# Side-chain changes in a minibinder against monoamine oxidase

The binder covers a patch of strands and loops on monoamine oxidase, where exposed backbone and small nonpolar surfaces lie among basic residues. All structures here are predictions, and each verdict on binding is computed from them rather than measured.

Target: MNTTGLYYEDVVLDEDRKSATRPVTPADIRAFCELTEDFHPLHTDAAYAQSRGFPGLIAHGLYGLALMEGLKTSLKLYENTSIASLGWDQVRFILPLLAGDVVHVVFRVTGKRLSSRAGRGVLTEDVRLVNQRGEIVIQAQHAALVLTRGPAGSD

Starting binder: VSKEQREADHEELERLNEGIKNAKTPGEKAAASKRNLAHVEEILKRAGMTDEQIKATLAYSAKLLAQ

Computed backbone of the complex, before any changes:
């Protein structure tokens, strides 16, 4: 277990990393409604969601995206080396995220490049939220800024 | 629920889903699907969902797994 987290140079490309599971509960969905003020009936009224063709109450797509970030963070791979999230791109909501789903994240770093500022590098990641049936619920790309150990010639 | 339990839950879920994928007969698929549903039920109970909430969720998942 790393005590300081992975630096840019330590990152291995194209290897899947996976998180622990996270259940999606009705209480979680309600908390997200309250936090974001998004009380759309799809997220608050199971009968309404059923009238729209869903099996019941559904979580916000953005709650799923927030979980993708949080579950990755819980692995603590970059705990003391992460500088910033640079953004999420190509976010696709493929399947509904349902109350009672048990999800996890699978991600891999697909590219890395040094920043124009010394001591920093950018990681590009493919990130997927996967449900209890093994289905991809959300797919996205993420860019993270992390510390380097140093230039050539350092000890 | 501990990080270790949640990691173990993920490992078990992967194994169970592989079992469903590799089932050779409808009977084997039904049995493998029941094991997946039982595991999910345990996870949801630990998450504090009520029996009523879990029952509804599992019924939907069972329908999808039977397809």
């Amino acid at each position: 277990m790393n005590t300081t987290g992975l630096y840019y140079e330590d990152v291995v490309l194209d290897e899947d990393r996976k998180s622990a599971t996270r259940p999606v509960t009705p209480a979680d969905i309600r908390a997200f409604c309250e936090l974001t003020e998004d009380f759309h009936p799809l997220h608050t009224d199971a009968a309404y969601a059923q009238s729209r063709g869903f099996p019941g109450l559904i979580a916000h797509g953005l709650y799923g995206l927030a979980l993708m970030e949080g579950l990755k963070t819980s692995l603590k791979l970059y705990e003391n080396t992460s500088i910033a999230s640079l953004g999420w791109d190509q976010v696709r909501f493929i399947l509904p995220l349902l109350a009672g789903d048990v999800v996890h994240v699978v991600f891999r770093v697909t590219g890395k490049r040094l920043s124009s500022r010394a001591g920093r590098g950018v990681l590009t990641e493919d990130v997927r939220l996967v449900n209890q049936r093994g289905e991809i619920v959300i797919q996205a790309q993420h860019a993270a800024l992390v510390l380097t150990r140093g230039p050539a010639g350092s000890d | 629920v501990s990080k270790e339990q949640r990691e173990a839950d993920h490992e078990e879920l992967e194994r169970l889903n592989e079992g469903i994928k590799n089932a050779k007969t409808p009977g084997e698929k039904a049995a493998a699907s029941k094991r997946n549903l039982a595991h999910v039920e345990e996870i949801l109970k630990r998450a504090g969902m009520t029996d009523e909430q879990i029952k509804a969720t599992l019924a939907y998942s069972a329908k999808l797994l039977a397809q």

The binder has three helices. Helix 1 follows target K18 to T21 and reaches Q132, helix 2 covers target P23, G100 and V102, and helix 3 lies beside target P55 and R133. Each candidate makes two changes to the incumbent, the best design so far, so their effects are hard to separate.

## Helix 1 and the neighboring contacts

With R6K/N17Y, predicted affinity falls sharply. Binder R6 hydrogen-bonds to target T21, and binder N17 to the backbone of target Q132. The candidate has no reliable pose. Lysine offers fewer hydrogen-bond donors than arginine, and tyrosine may be too long to replace the small amide.

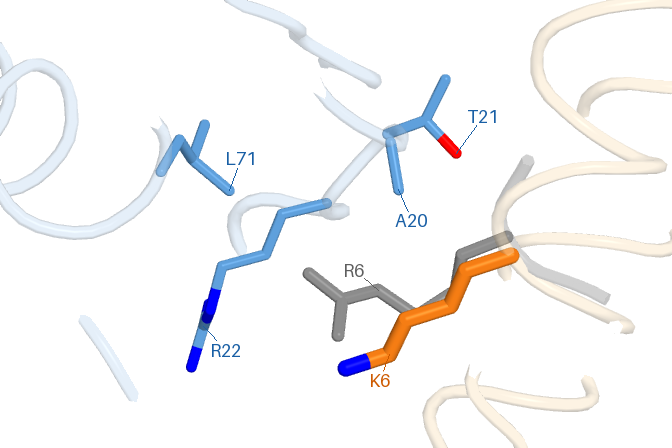
R6K near target A20, T21 and R22, with the old side chain gray, the new one orange and target residues blue. In every panel, a dashed line is a polar contact in that particular model; a bond that most other predictions lack is treated as absent in the text.

E7D/A47M is predicted to be very harmful. In the incumbent, E7 rests on target A20 and A47 on target P23. The new complex is too uncertain to read, though methionine could crowd a spot where alanine fits.

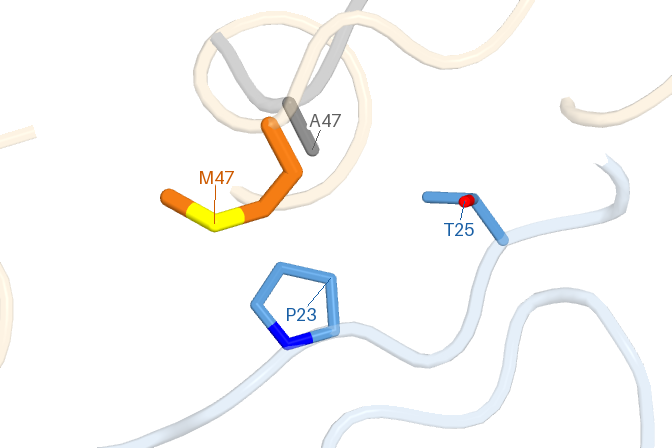
A47M beside target P23 and T25, overlaid on the incumbent's pose.

For L13K/Y60R, predicted affinity drops steeply. Binder L13 packs against target Q132, and Y60 against target P55 and L98. No convincing arrangement emerges, perhaps because both changes put positive charge into packing positions near a basic surface.

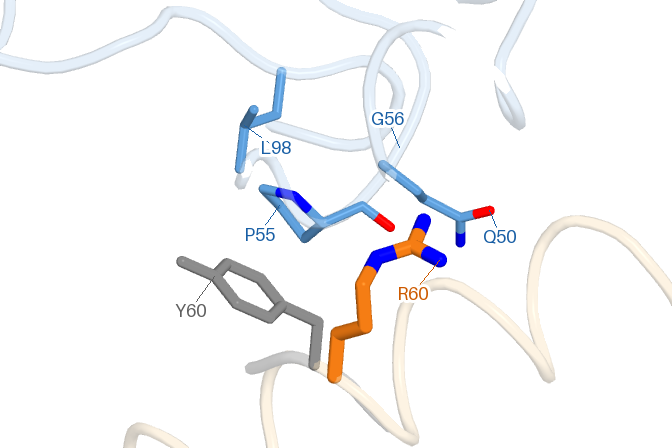
Y60R near target P55 and L98, superimposed on the incumbent's pose.

E7G/N36F lowers predicted affinity. It removes the side chain touching target A20 and the amide that bonds to target Q132's backbone, and the binder's placement becomes uncertain. Glycine tends to loosen helices, but either change could be responsible.

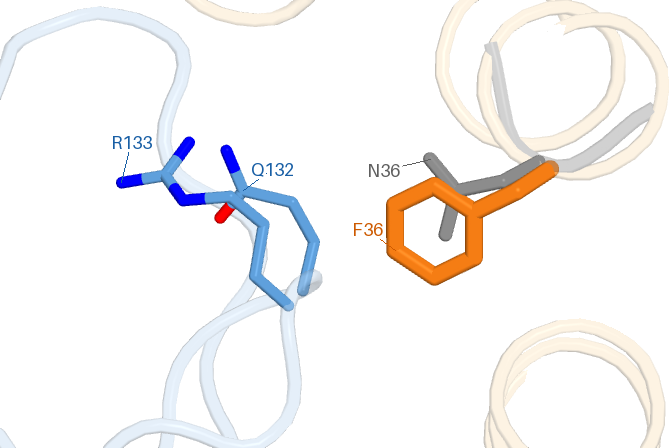
N36F beside target Q132 and R133, laid onto the incumbent's pose.

## Around target P23, G100 and R133

Predicted affinity falls a long way with I43Q/M49F. Binder I43 covers target P23 and V102, while M49, in a loop, lies against target T25, P26 and G100. There is no dependable model of the new contacts. Plausibly glutamine is too polar here, or the rigid ring fits less well than flexible methionine.

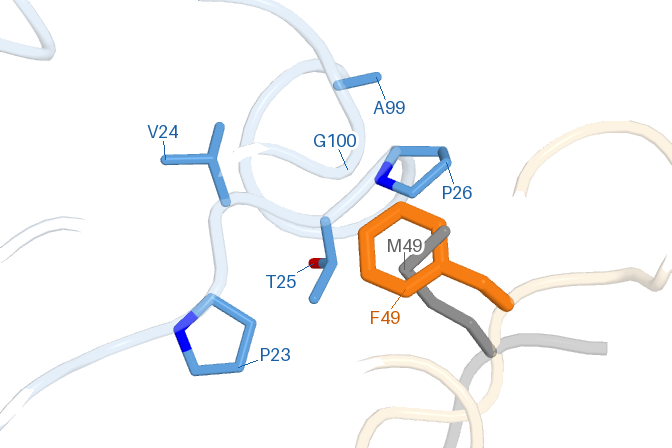
M49F among target T25, P26 and G100.

Y60F/S61A is predicted to do considerable harm. Two hydroxyls go: that of Y60, whose side chain meets target P55 and L98, and that of S61, which hydrogen-bonds to target R133. Losing that bond may matter, but the pose is too doubtful to confirm it.

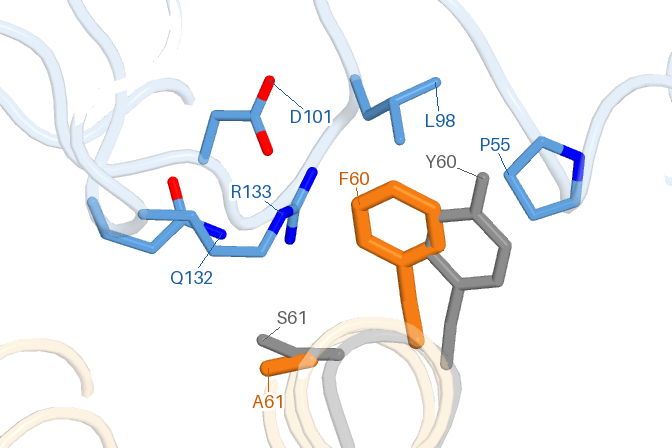
Y60F/S61A near target P55, L98 and R133, overlaid on the incumbent's pose.

E7D/L64F brings a large fall in predicted affinity. It shortens the side chain on target A20 and enlarges the one against target R133, leaving no trustworthy pose. Aspartate is a poorer helix former than glutamate, which might contribute to both E7D results.

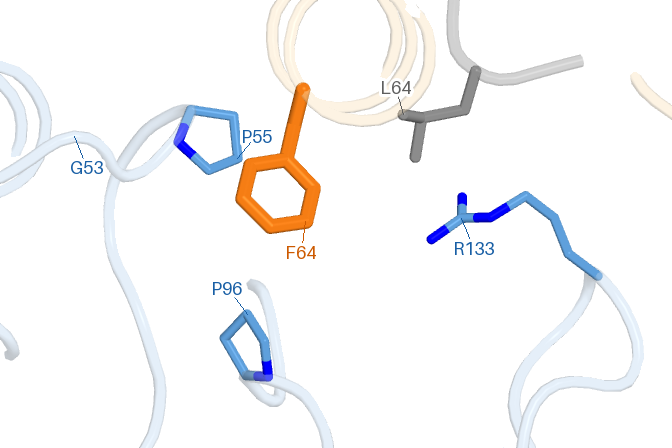
L64F near target P55 and R133, placed on the incumbent's pose.

K3R/N17S is also predicted to be strongly harmful. Binder K3 only grazes target A20 and S74, whereas N17 bonds to target Q132 and packs on R133. The complex is again unresolved. Since both a larger and a smaller residue at 17 accompany losses, asparagine's reach may matter.

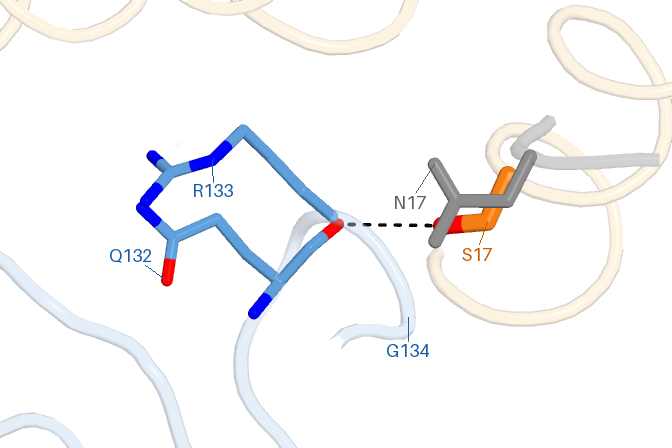
N17S beside target Q132, R133 and G134.

## Target V102, Q132 and H104

With E7K/V40Y, predicted affinity rises. Binder V40 touched only target Q132. Y40 packs on both V102 and Q132, and hydrogen-bonds to Q132 and the backbone of G100. K7 merely brushes target A20, while binder R6 loses its A20 packing and one T21 bond, and L44 leaves target V102. The tyrosine, combining a broad ring with a polar tip, is the likelier source of the gain. Both changes carry forward into the new incumbent.

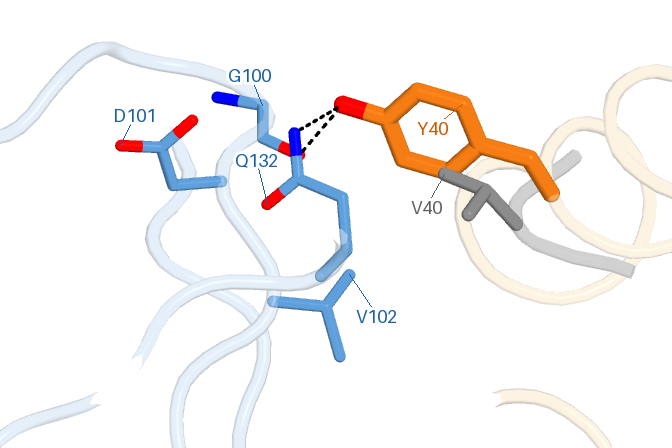
V40Y beside target G100, V102 and Q132.

H10W/Y40S sends predicted affinity far down. Binder H10 packs among target K18, T21 and H104, bonding to H104 and the backbone of S19. The candidate has no credible pose. Tryptophan may overfill that space, and serine probably cannot span Y40's contacts with target G100, V102 and Q132.

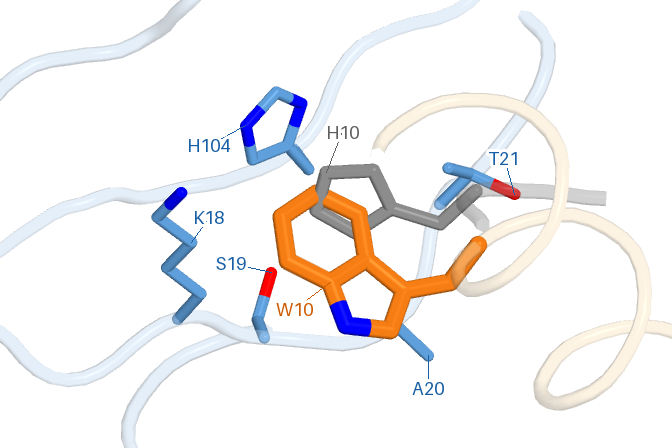
H10W among target K18, S19, T21 and H104.

H10Q/N36F is predicted to be helpful. Q10 keeps the packing on target K18, T21 and H104, though not histidine's hydrogen bonds. N36 had no steady contact in this incumbent, and F36 now packs on target Q132. Binder R6 regains its backbone-to-backbone bond with target T21, and N17 its packing on R133. Meanwhile, binder Y60 leaves target L98 and K3 approaches the like-charged target K76.

This candidate becomes the incumbent. N36F accompanied a predicted loss earlier, so its effect may depend on its partner change or on Y40 having taken up hydrogen bonding to Q132.

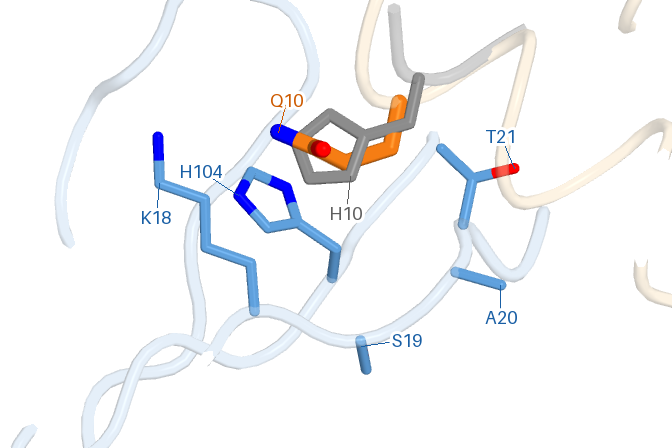
H10Q beside target K18, S19, T21 and H104.

## Target K18, T21 and the prolines

Predicted affinity falls heavily with E14K/Q53L. Binder E14 forms a salt bridge with target K18, and Q53 rests on target P26. No firm pose remains, but putting lysine opposite lysine would be expected to turn attraction into repulsion.

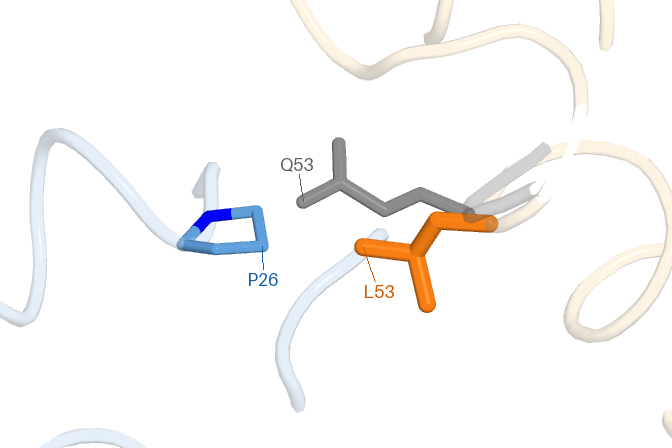
Q53L beside target P26, overlaid on the incumbent's pose.

E14L/Y60F is predicted to be very harmful as well. L14 hardly reaches target K18, so the salt bridge is gone, and binder L13 loses its packing on target Q132. F60 still meets target P55 as tyrosine did, which makes position 14 the stronger suspect.

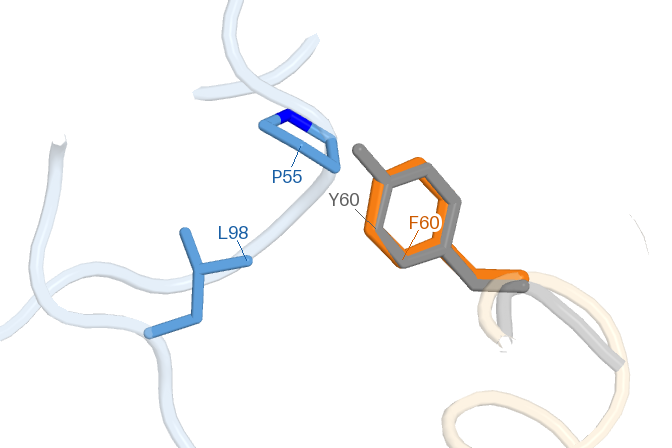
Y60F near target P55 and L98.

For R6N/Q10Y, the predicted loss of affinity is large. N6 only skims target T21 to P23, without any of R6's hydrogen bonds. Y10 keeps target T21 and H104 but loses K18. Binder L13 and I43 come off target Q132 and V102, respectively. Added packing by binder Y40 on G100 and Y60 on L98 apparently cannot compensate for loosening helix 1.

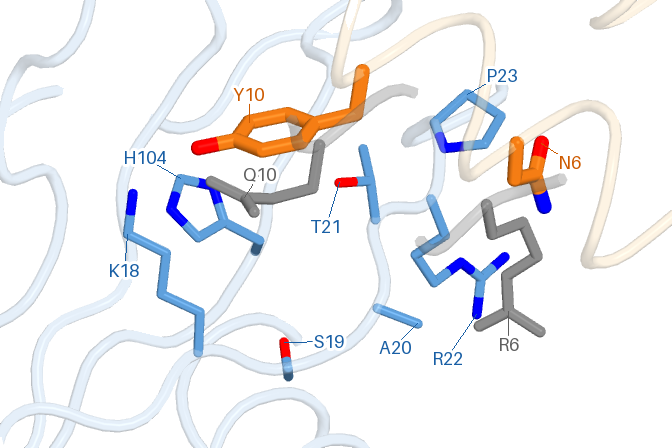
R6N/Q10Y along target K18 to P23 and H104.

I43Y/L65V cuts predicted affinity severely. Binder I43 packs on target V102, while L65 has no stable target contact. The new pose is unreliable. As with glutamine earlier, tyrosine may fit worse than a compact aliphatic group, though valine could also weaken helix 3.

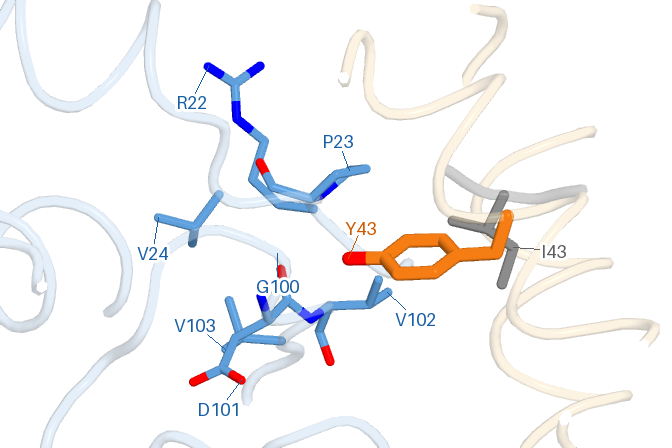
I43Y near target P23 and V102, superimposed on the incumbent's pose.

With D9L/E14D, predicted affinity drops markedly. Binder D9 is only just in touch with target T21, while E14 pairs with target K18. The model settles on no clear arrangement. Aspartate keeps the charge but may be too short, consistent with losses alongside every replacement of E14.

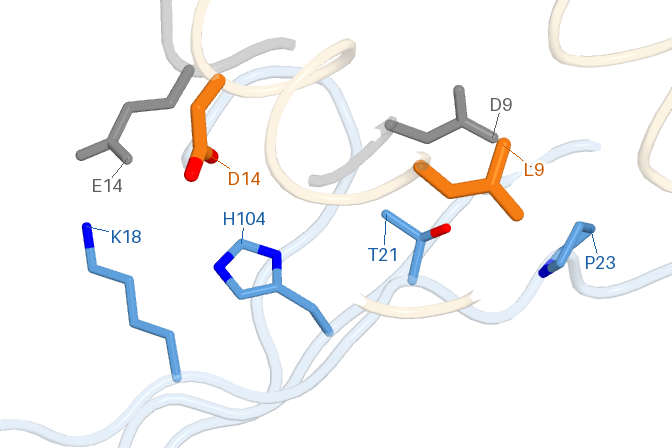
D9L/E14D near target K18 and T21, laid onto the incumbent's pose.

## The whole interface

The best design carries E7K/H10Q/N36F/V40Y. Its predicted affinity is far above that of the starting binder, and its interface is modelled with confidence.

Final binder: VSKEQRKADQEELERLNEGIKNAKTPGEKAAASKRFLAHYEEILKRAGMTDEQIKATLAYSAKLLAQ

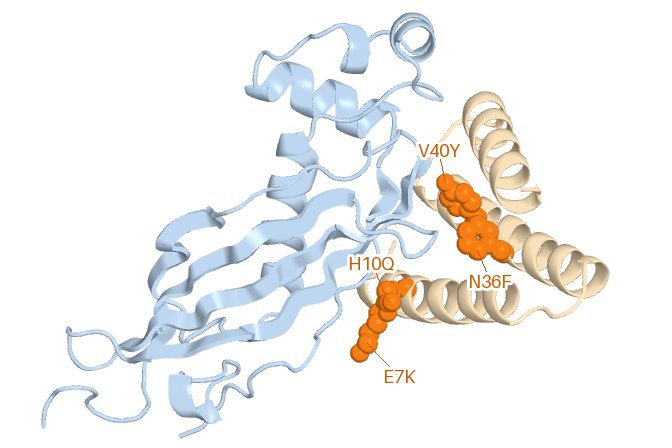
The final complex, with the target pale blue, the binder pale orange and the changed side chains as orange spheres.

The predictions favor a polar helix 1: binder R6 bonding to target T21, E14 pairing with K18, and N17 reaching Q132's backbone. Position 10 appears to suit a medium-sized polar residue such as glutamine. Around target V102 and Q132, they favor tyrosine at binder position 40 for both packing and hydrogen bonding, with F36, L13 and I43 supplying nonpolar cover. Binder A47, M49 and Y60 complete the footprint on target P23, P26 and P55.

Because the changes come in pairs, the cautions are inferences. The predictions argue against shortening R6, replacing E14 or N17, placing large aromatics at 10, shrinking Y40, or adding polar groups at 13 and 43.